# Shaping a minibinder against a RelE/StbE family toxin

The target is a bacterial RelE/StbE family addiction module toxin, or possibly one domain of it. The site is mostly helical, with hydrophobic side chains interspersed among polar and charged ones.

Target sequence: MLIIESKRFTDELNSICDFIAKDSINRAIAFQQELKSKLDNIAFMPYLNRKSIKFNDENIRDFIFKGYVIPYLIDDDKIVILGIYKRNLWNK

Starting minibinder, 87 residues: MSEKEKKEKKKIKQAASGLKWILLRVVPEELKKELDKRIKKVRSVEDLIEVINWAEDLGVLDPGKPEAQWPIQQIKWLLKYVRKMLQ

All structures and binding outcomes here are computed predictions, with no measurements behind them.

The binder faces the target with helices 1 and 4. Helix 1 lies along target Ile25, Ile29, Ala30 and Gln33, while helix 4 presents the binder's Trp70, Gln74, Trp77, Tyr81 and Lys84. Each design is compared with the working design, meaning the best one so far.

## Around target Ile25 and Ile29

If alanine 15 to phenylalanine is applied to the binder, predicted binding goes down. Ala15, on helix 1, only grazes target Ile25, and the variant cannot be placed reliably on the target. The ring may be too bulky for this spot.

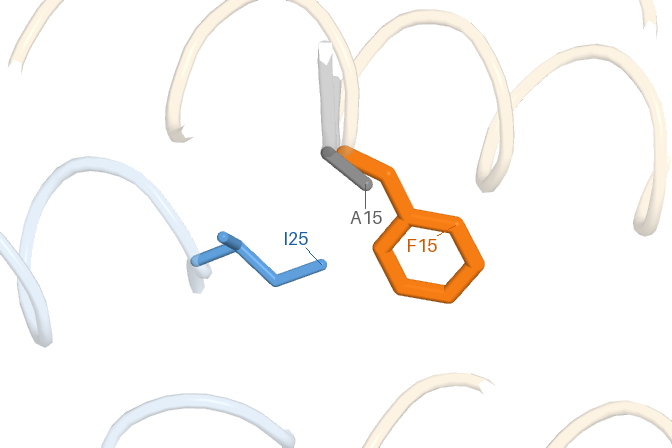
Binder alanine 15 to phenylalanine beside target Ile25, with the old side chain gray, the new one orange and the target's residues blue. Dashes in these pictures mark polar contacts in a single prediction; only those that persist from model to model count as bonds in the text.

For the design combining serine 17 to glutamate and tyrosine 81 to alanine, we'd expect much weaker binding than the working design's. Binder Ser17 brushes target Asn26, while Tyr81 rests against target Asp18, Ala21 and Ile25 and hydrogen bonds to the Ala21 backbone. No dependable model of the new complex emerges. Losing the ring is a plausible cost, but the added charge could also contribute.

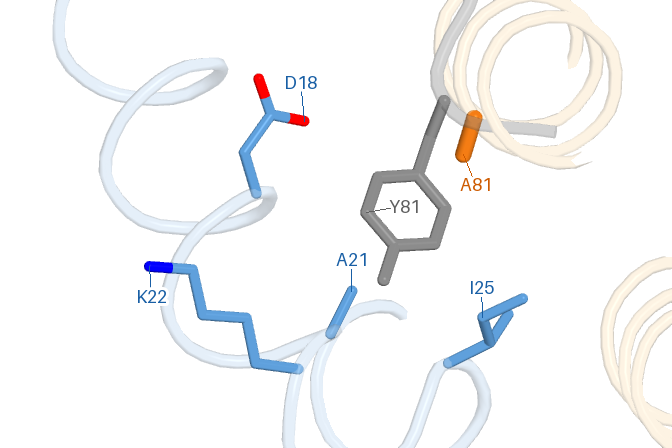
Binder tyrosine 81 to alanine, with target Asp18, Ala21, Lys22 and Ile25.

In our calculations, isoleucine 22 to leucine is predicted to weaken binding. Binder Ile22 sits against target Ile29, and the variant's placement is uncertain. Both side chains are hydrophobic and equal in size, so the position of the branch probably matters.

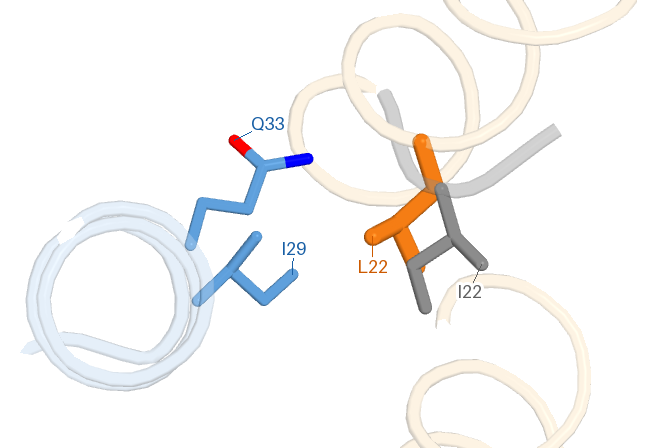
Binder isoleucine 22 to leucine, with target Ile29 and Gln33.

In terms of predicted binding, tryptophan 21 to methionine is a large improvement over the working design. Binder Trp21 covers target Ile29 and Ala30. Met21 keeps both, reaches target Asn26 and adds a hydrogen bond to target Gln33 through backbone atoms. A slender, flexible side chain may let helix 1 settle better than the rigid indole does. This mutation is carried forward.

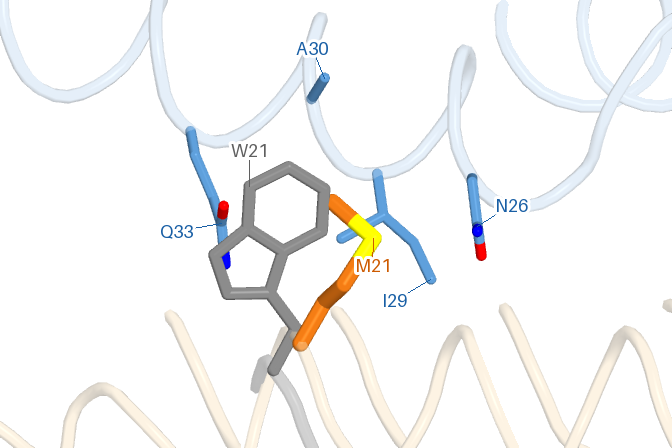
Binder tryptophan 21 to methionine, with target Asn26, Ile29, Ala30 and Gln33.

## The middle of binder helix 4

Introducing glutamine 73 to isoleucine raises the binder's predicted affinity. Gln73 only skims target Glu5 and Thr10, and Ile73 makes no lasting contact with the target, so contacts don't explain the gain. The working design now has Met21 and Ile73.

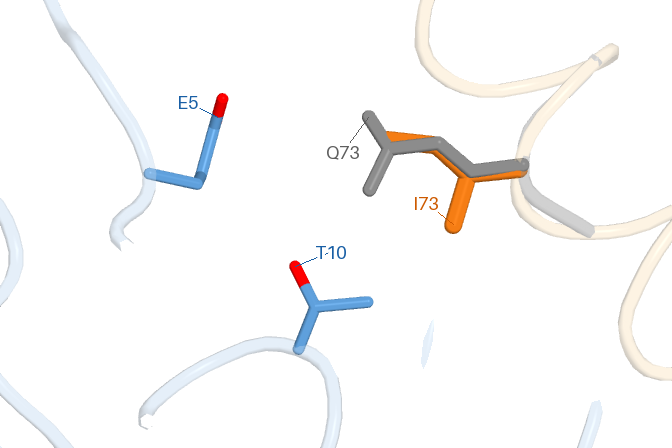
Binder glutamine 73 to isoleucine, with target Glu5 and Thr10.

If we mutate tryptophan 77 to lysine, predicted binding drops sharply. Binder Trp77 lies among target Asn14, Cys17, Ala21, Ala28 and Ile29 and hydrogen bonds to target Asp18. The variant has no trustworthy bound model. Lysine could in principle pair with the aspartate, but it probably cannot replace a broad ring on this largely nonpolar patch.

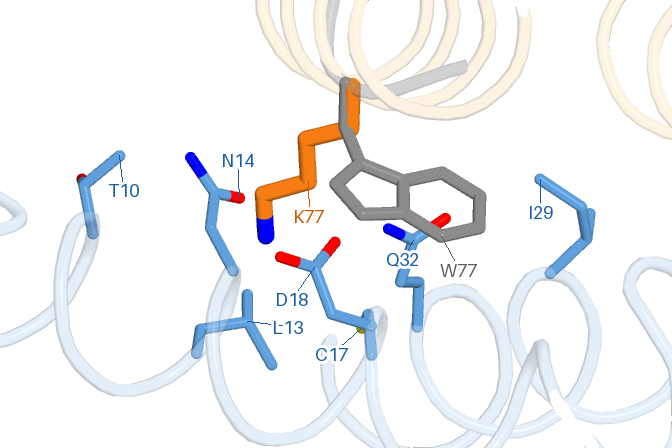
Binder tryptophan 77 to lysine, overlaid on the earlier design's pose, with target residues including Asn14, Cys17, Asp18 and Ile29.

For the glutamine 74 to methionine design, we'd expect binding on par with the working design's. Binder Gln74 leans on target Gln32 and hydrogen bonds to it. Met74 gives up that bond but touches target Gln32 and Gln33, and binder Trp70 gains contact with target Leu39. The changes appear to cancel, and Gln74 stays.

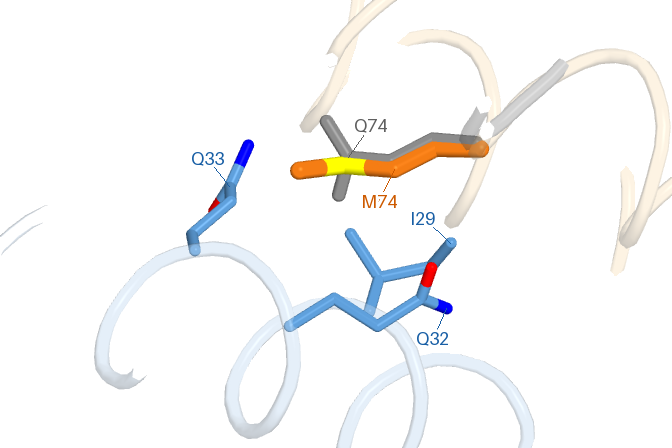
Binder glutamine 74 to methionine, with target Ile29, Gln32 and Gln33.

## Facing target Ile25 and Asn26

Glycine 18 to glutamine is predicted to weaken binding greatly. Binder Gly18, on helix 1, makes a backbone hydrogen bond with target Asn26, and the variant finds no clear binding position. Having no side chain probably lets glycine bring the helices close together.

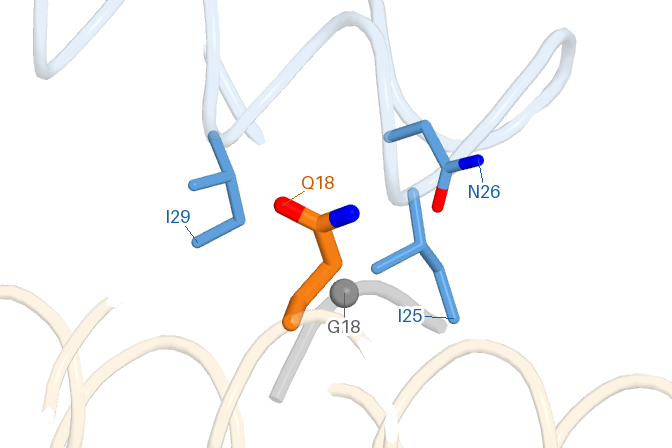
Binder glycine 18 to glutamine, with target Ile25, Asn26 and Ile29.

In terms of modelled binding, glutamine 74 to leucine together with leucine 78 to histidine is a big step backward. On binder helix 4, Gln74 hydrogen bonds to target Gln32 and Leu78 lightly touches target Ile25. The new contacts are too uncertain to read. Leucine cannot make that side-chain bond, and histidine brings polarity to a hydrophobic position, but their effects can't be separated here.

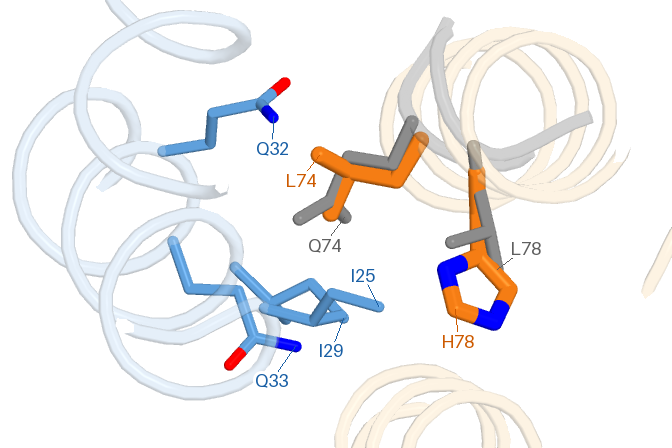
Binder glutamine 74 to leucine and leucine 78 to histidine, with target Ile25, Ile29, Gln32 and Gln33.

Introducing lysine 11 to leucine and glutamine 14 to asparagine raises the computed affinity. Both lie on helix 1 at the rim of the interface. Before and after, binder position 11 just grazes target Ile25, and position 14 grazes target Ile25 and Asn26. These contacts offer no explanation, and neither mutation can be credited alone. Both join Met21 and Ile73 in the working design.

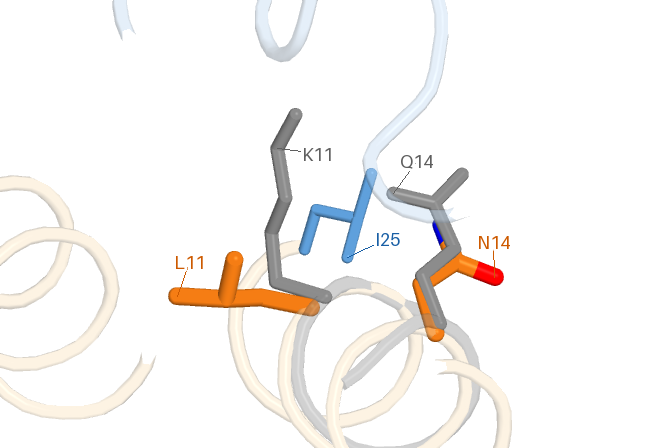
Binder lysine 11 to leucine and glutamine 14 to asparagine, with target Ile25.

If glycine 18 to methionine is applied, predicted binding falls steeply. Binder Met18 presses against target Ile25, Asn26 and Ile29, but glycine's backbone hydrogen bond to Asn26 is gone. Binder Ser17 also loses its hydrogen bond to that residue, and binder Met21 comes away from target Asn26 and Ala30. As suspected for glutamine, a long side chain here seems to wedge the helices apart.

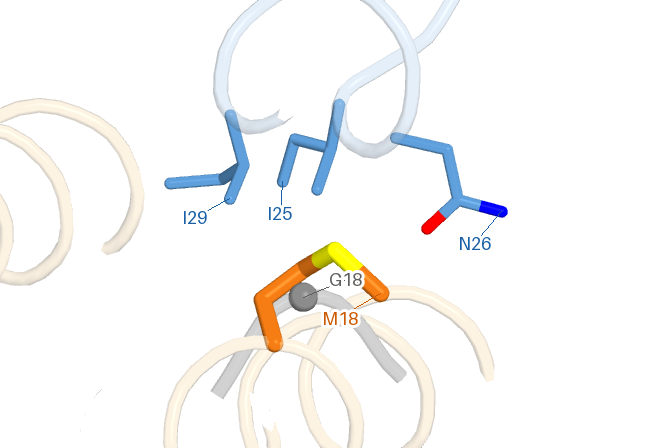
Binder glycine 18 to methionine, with target Ile25, Asn26 and Ile29.

## Binder helix 3 and the edges of the site

For the glutamate 56 to lysine design, we'd expect about the same binding as the working design's. This position on binder helix 3 has no persistent target contact with either residue, which likely explains why reversing its charge matters so little. Glu56 is retained.

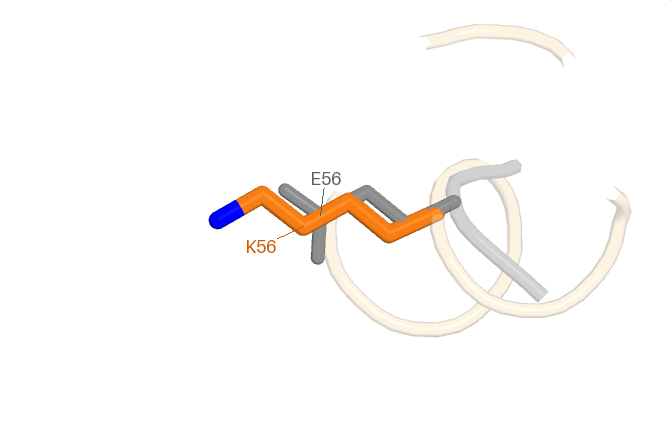
Binder glutamate 56 to lysine, with no target residue near enough to draw.

In our calculations, arginine 25 to leucine is predicted to leave binding essentially unchanged. Binder Arg25, on helix 1, lies against target Gln33 and hydrogen bonds to it, whereas Leu25 keeps only the packing. Binder Trp70 meanwhile trades its hydrogen bond with target Glu5 for one to the backbone of target Gln32, and loses touch with target Leu35. The arginine's bond looks dispensable, but with no gain the mutation is not kept.

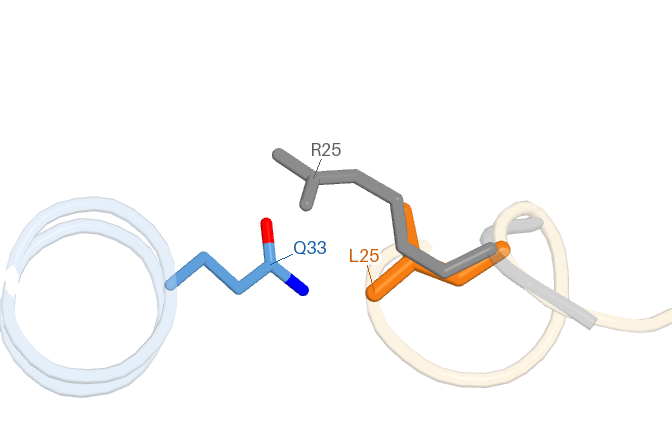
Binder arginine 25 to leucine, with target Gln33.

In terms of predicted binding, tyrosine 81 to tryptophan is neither a gain nor a loss. Binder Trp81 still covers target Asp18, Ala21 and Ile25 and extends to target Lys22, but it lacks tyrosine's hydrogen bond to the Ala21 backbone. The larger ring may make up for the missing bond. The working design keeps Tyr81.

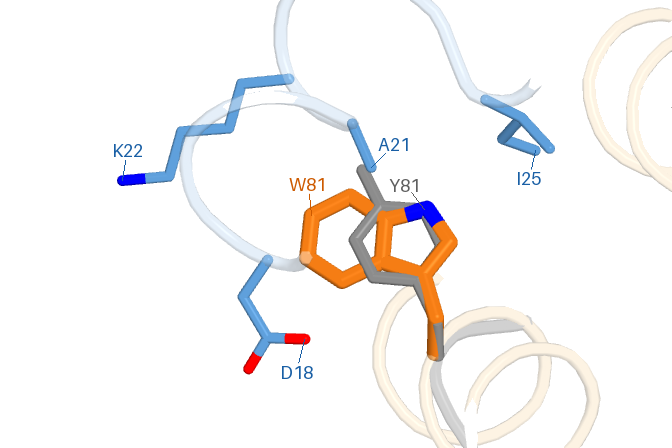
Binder tyrosine 81 to tryptophan, with target Asp18, Ala21, Lys22 and Ile25.

Introducing alanine 15 to leucine along with leucine 78 to histidine greatly lowers the expected affinity. Both original binder residues only brush target Ile25. Leu15 now packs against it, while His78 has no stable target contact. Both designs containing His78 fare badly, perhaps because it disturbs the binder's own packing, but neither isolates it.

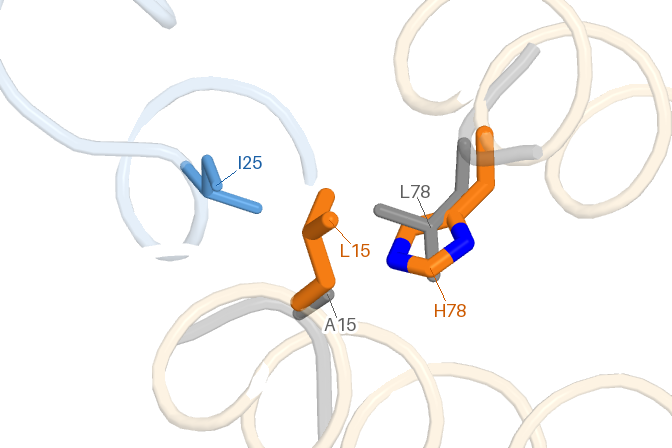
Binder alanine 15 to leucine and leucine 78 to histidine, with target Ile25.

## Around target Gln32 and Gln33

If arginine 25 to methionine and glutamine 74 to leucine are applied together, predicted binding goes far down. Binder Met25 and Leu74 still touch target Gln33 and Gln32 respectively, but without the original hydrogen bonds. Binder Met21 also loses its backbone hydrogen bond with target Gln33, and binder Trp70 loses its bond to target Glu5 and its contact with target Phe9. Each position tolerated a nonpolar residue alone, so removing both polar partners may be too much. Those single mutations used different residues, though, so Leu74 or Met25 could simply fit poorly.

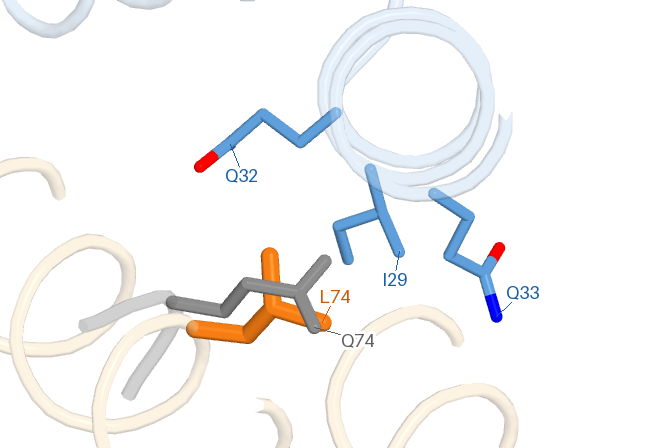
Binder glutamine 74 to leucine, with target Ile29, Gln32 and Gln33.

For the design with tryptophan 70 to valine and tryptophan 77 to phenylalanine, we'd expect far weaker binding. Binder Trp70 spans target Glu5, Phe9, Leu13, Gln32, Leu35 and Lys36 and hydrogen bonds to Glu5, while binder Trp77 fills the patch beside target Asp18. The variant cannot be positioned with any certainty. Both replacements are smaller and lack the indole NH, so lost packing and hydrogen bonds are likely causes, with each mutation's share unknown.

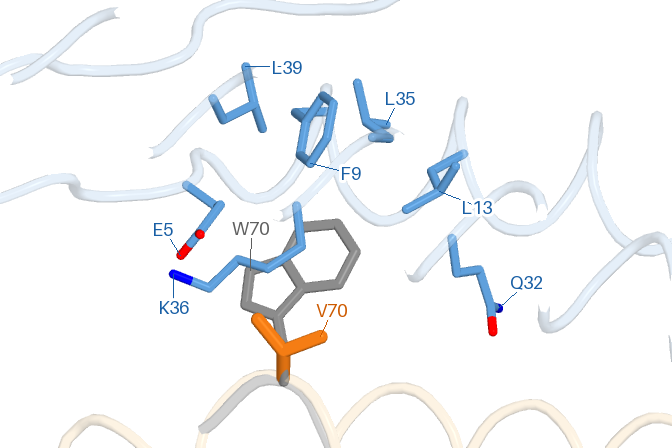
Binder tryptophan 70 to valine, overlaid on the earlier design's pose, with target residues including Glu5, Phe9, Leu13, Gln32 and Lys36.

Glutamine 74 to phenylalanine is predicted to weaken binding. Binder Phe74 touches target Gln32 and Gln33 without glutamine's hydrogen bond, much as methionine did, and binder Trp70 again reaches target Leu39. This time, however, Trp70 loses contact with target Leu13, Gln32 and Leu35. The stiff ring appears to displace its neighbour one helical turn away, which flexible methionine can avoid.

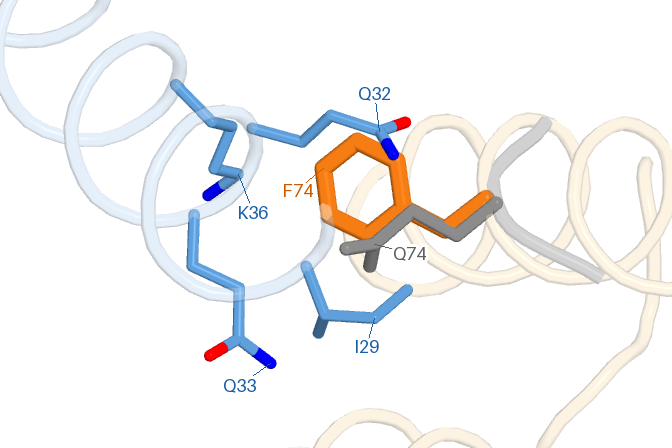
Binder glutamine 74 to phenylalanine, with target Ile29, Gln32, Gln33 and Lys36.

## The interface as a whole

The best design overall carries lysine 11 to leucine, glutamine 14 to asparagine, tryptophan 21 to methionine and glutamine 73 to isoleucine. It is predicted to bind far better than the start, and its interface is modelled with confidence.

Final sequence: MSEKEKKEKKLIKNAASGLKMILLRVVPEELKKELDKRIKKVRSVEDLIEVINWAEDLGVLDPGKPEAQWPIIQIKWLLKYVRKMLQ

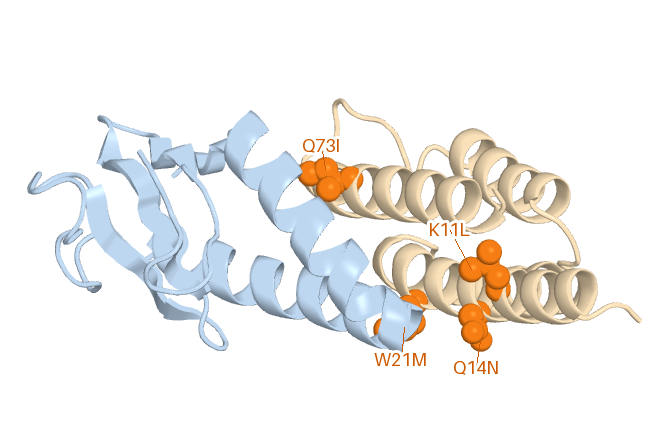
The final complex, with the target pale blue, the binder pale orange and side chains that differ from the start as orange spheres.

On binder helix 4, the predictions favor large aromatics that can also donate hydrogen bonds: Trp70 by target Glu5 and Phe9, Trp77 by target Cys17 and Asp18, and tyrosine or tryptophan at 81 over target Ala21. Binder Lys84 adds a salt bridge to target Asp18, though no design tests its worth. Position 74 suits a flexible glutamine or methionine.

On binder helix 1, they favor a close fit against target Asn26 and Ile29, with Ser17 and the Gly18 backbone supplying hydrogen bonds, a flexible methionine at 21 and isoleucine at 22. Position 25 accepts arginine or leucine. At the rim, the binder's Ile73 and its Leu11 and Asn14 pair are preferred for reasons the contacts don't reveal.

The predictions argue against a long side chain at binder position 18, phenylalanine at 15 or 74, leucine at 22 and lysine at 77. On the evidence of paired mutations only, they also disfavor shrinking the helix 4 aromatics, placing histidine at 78, and combining Met25 with Leu74.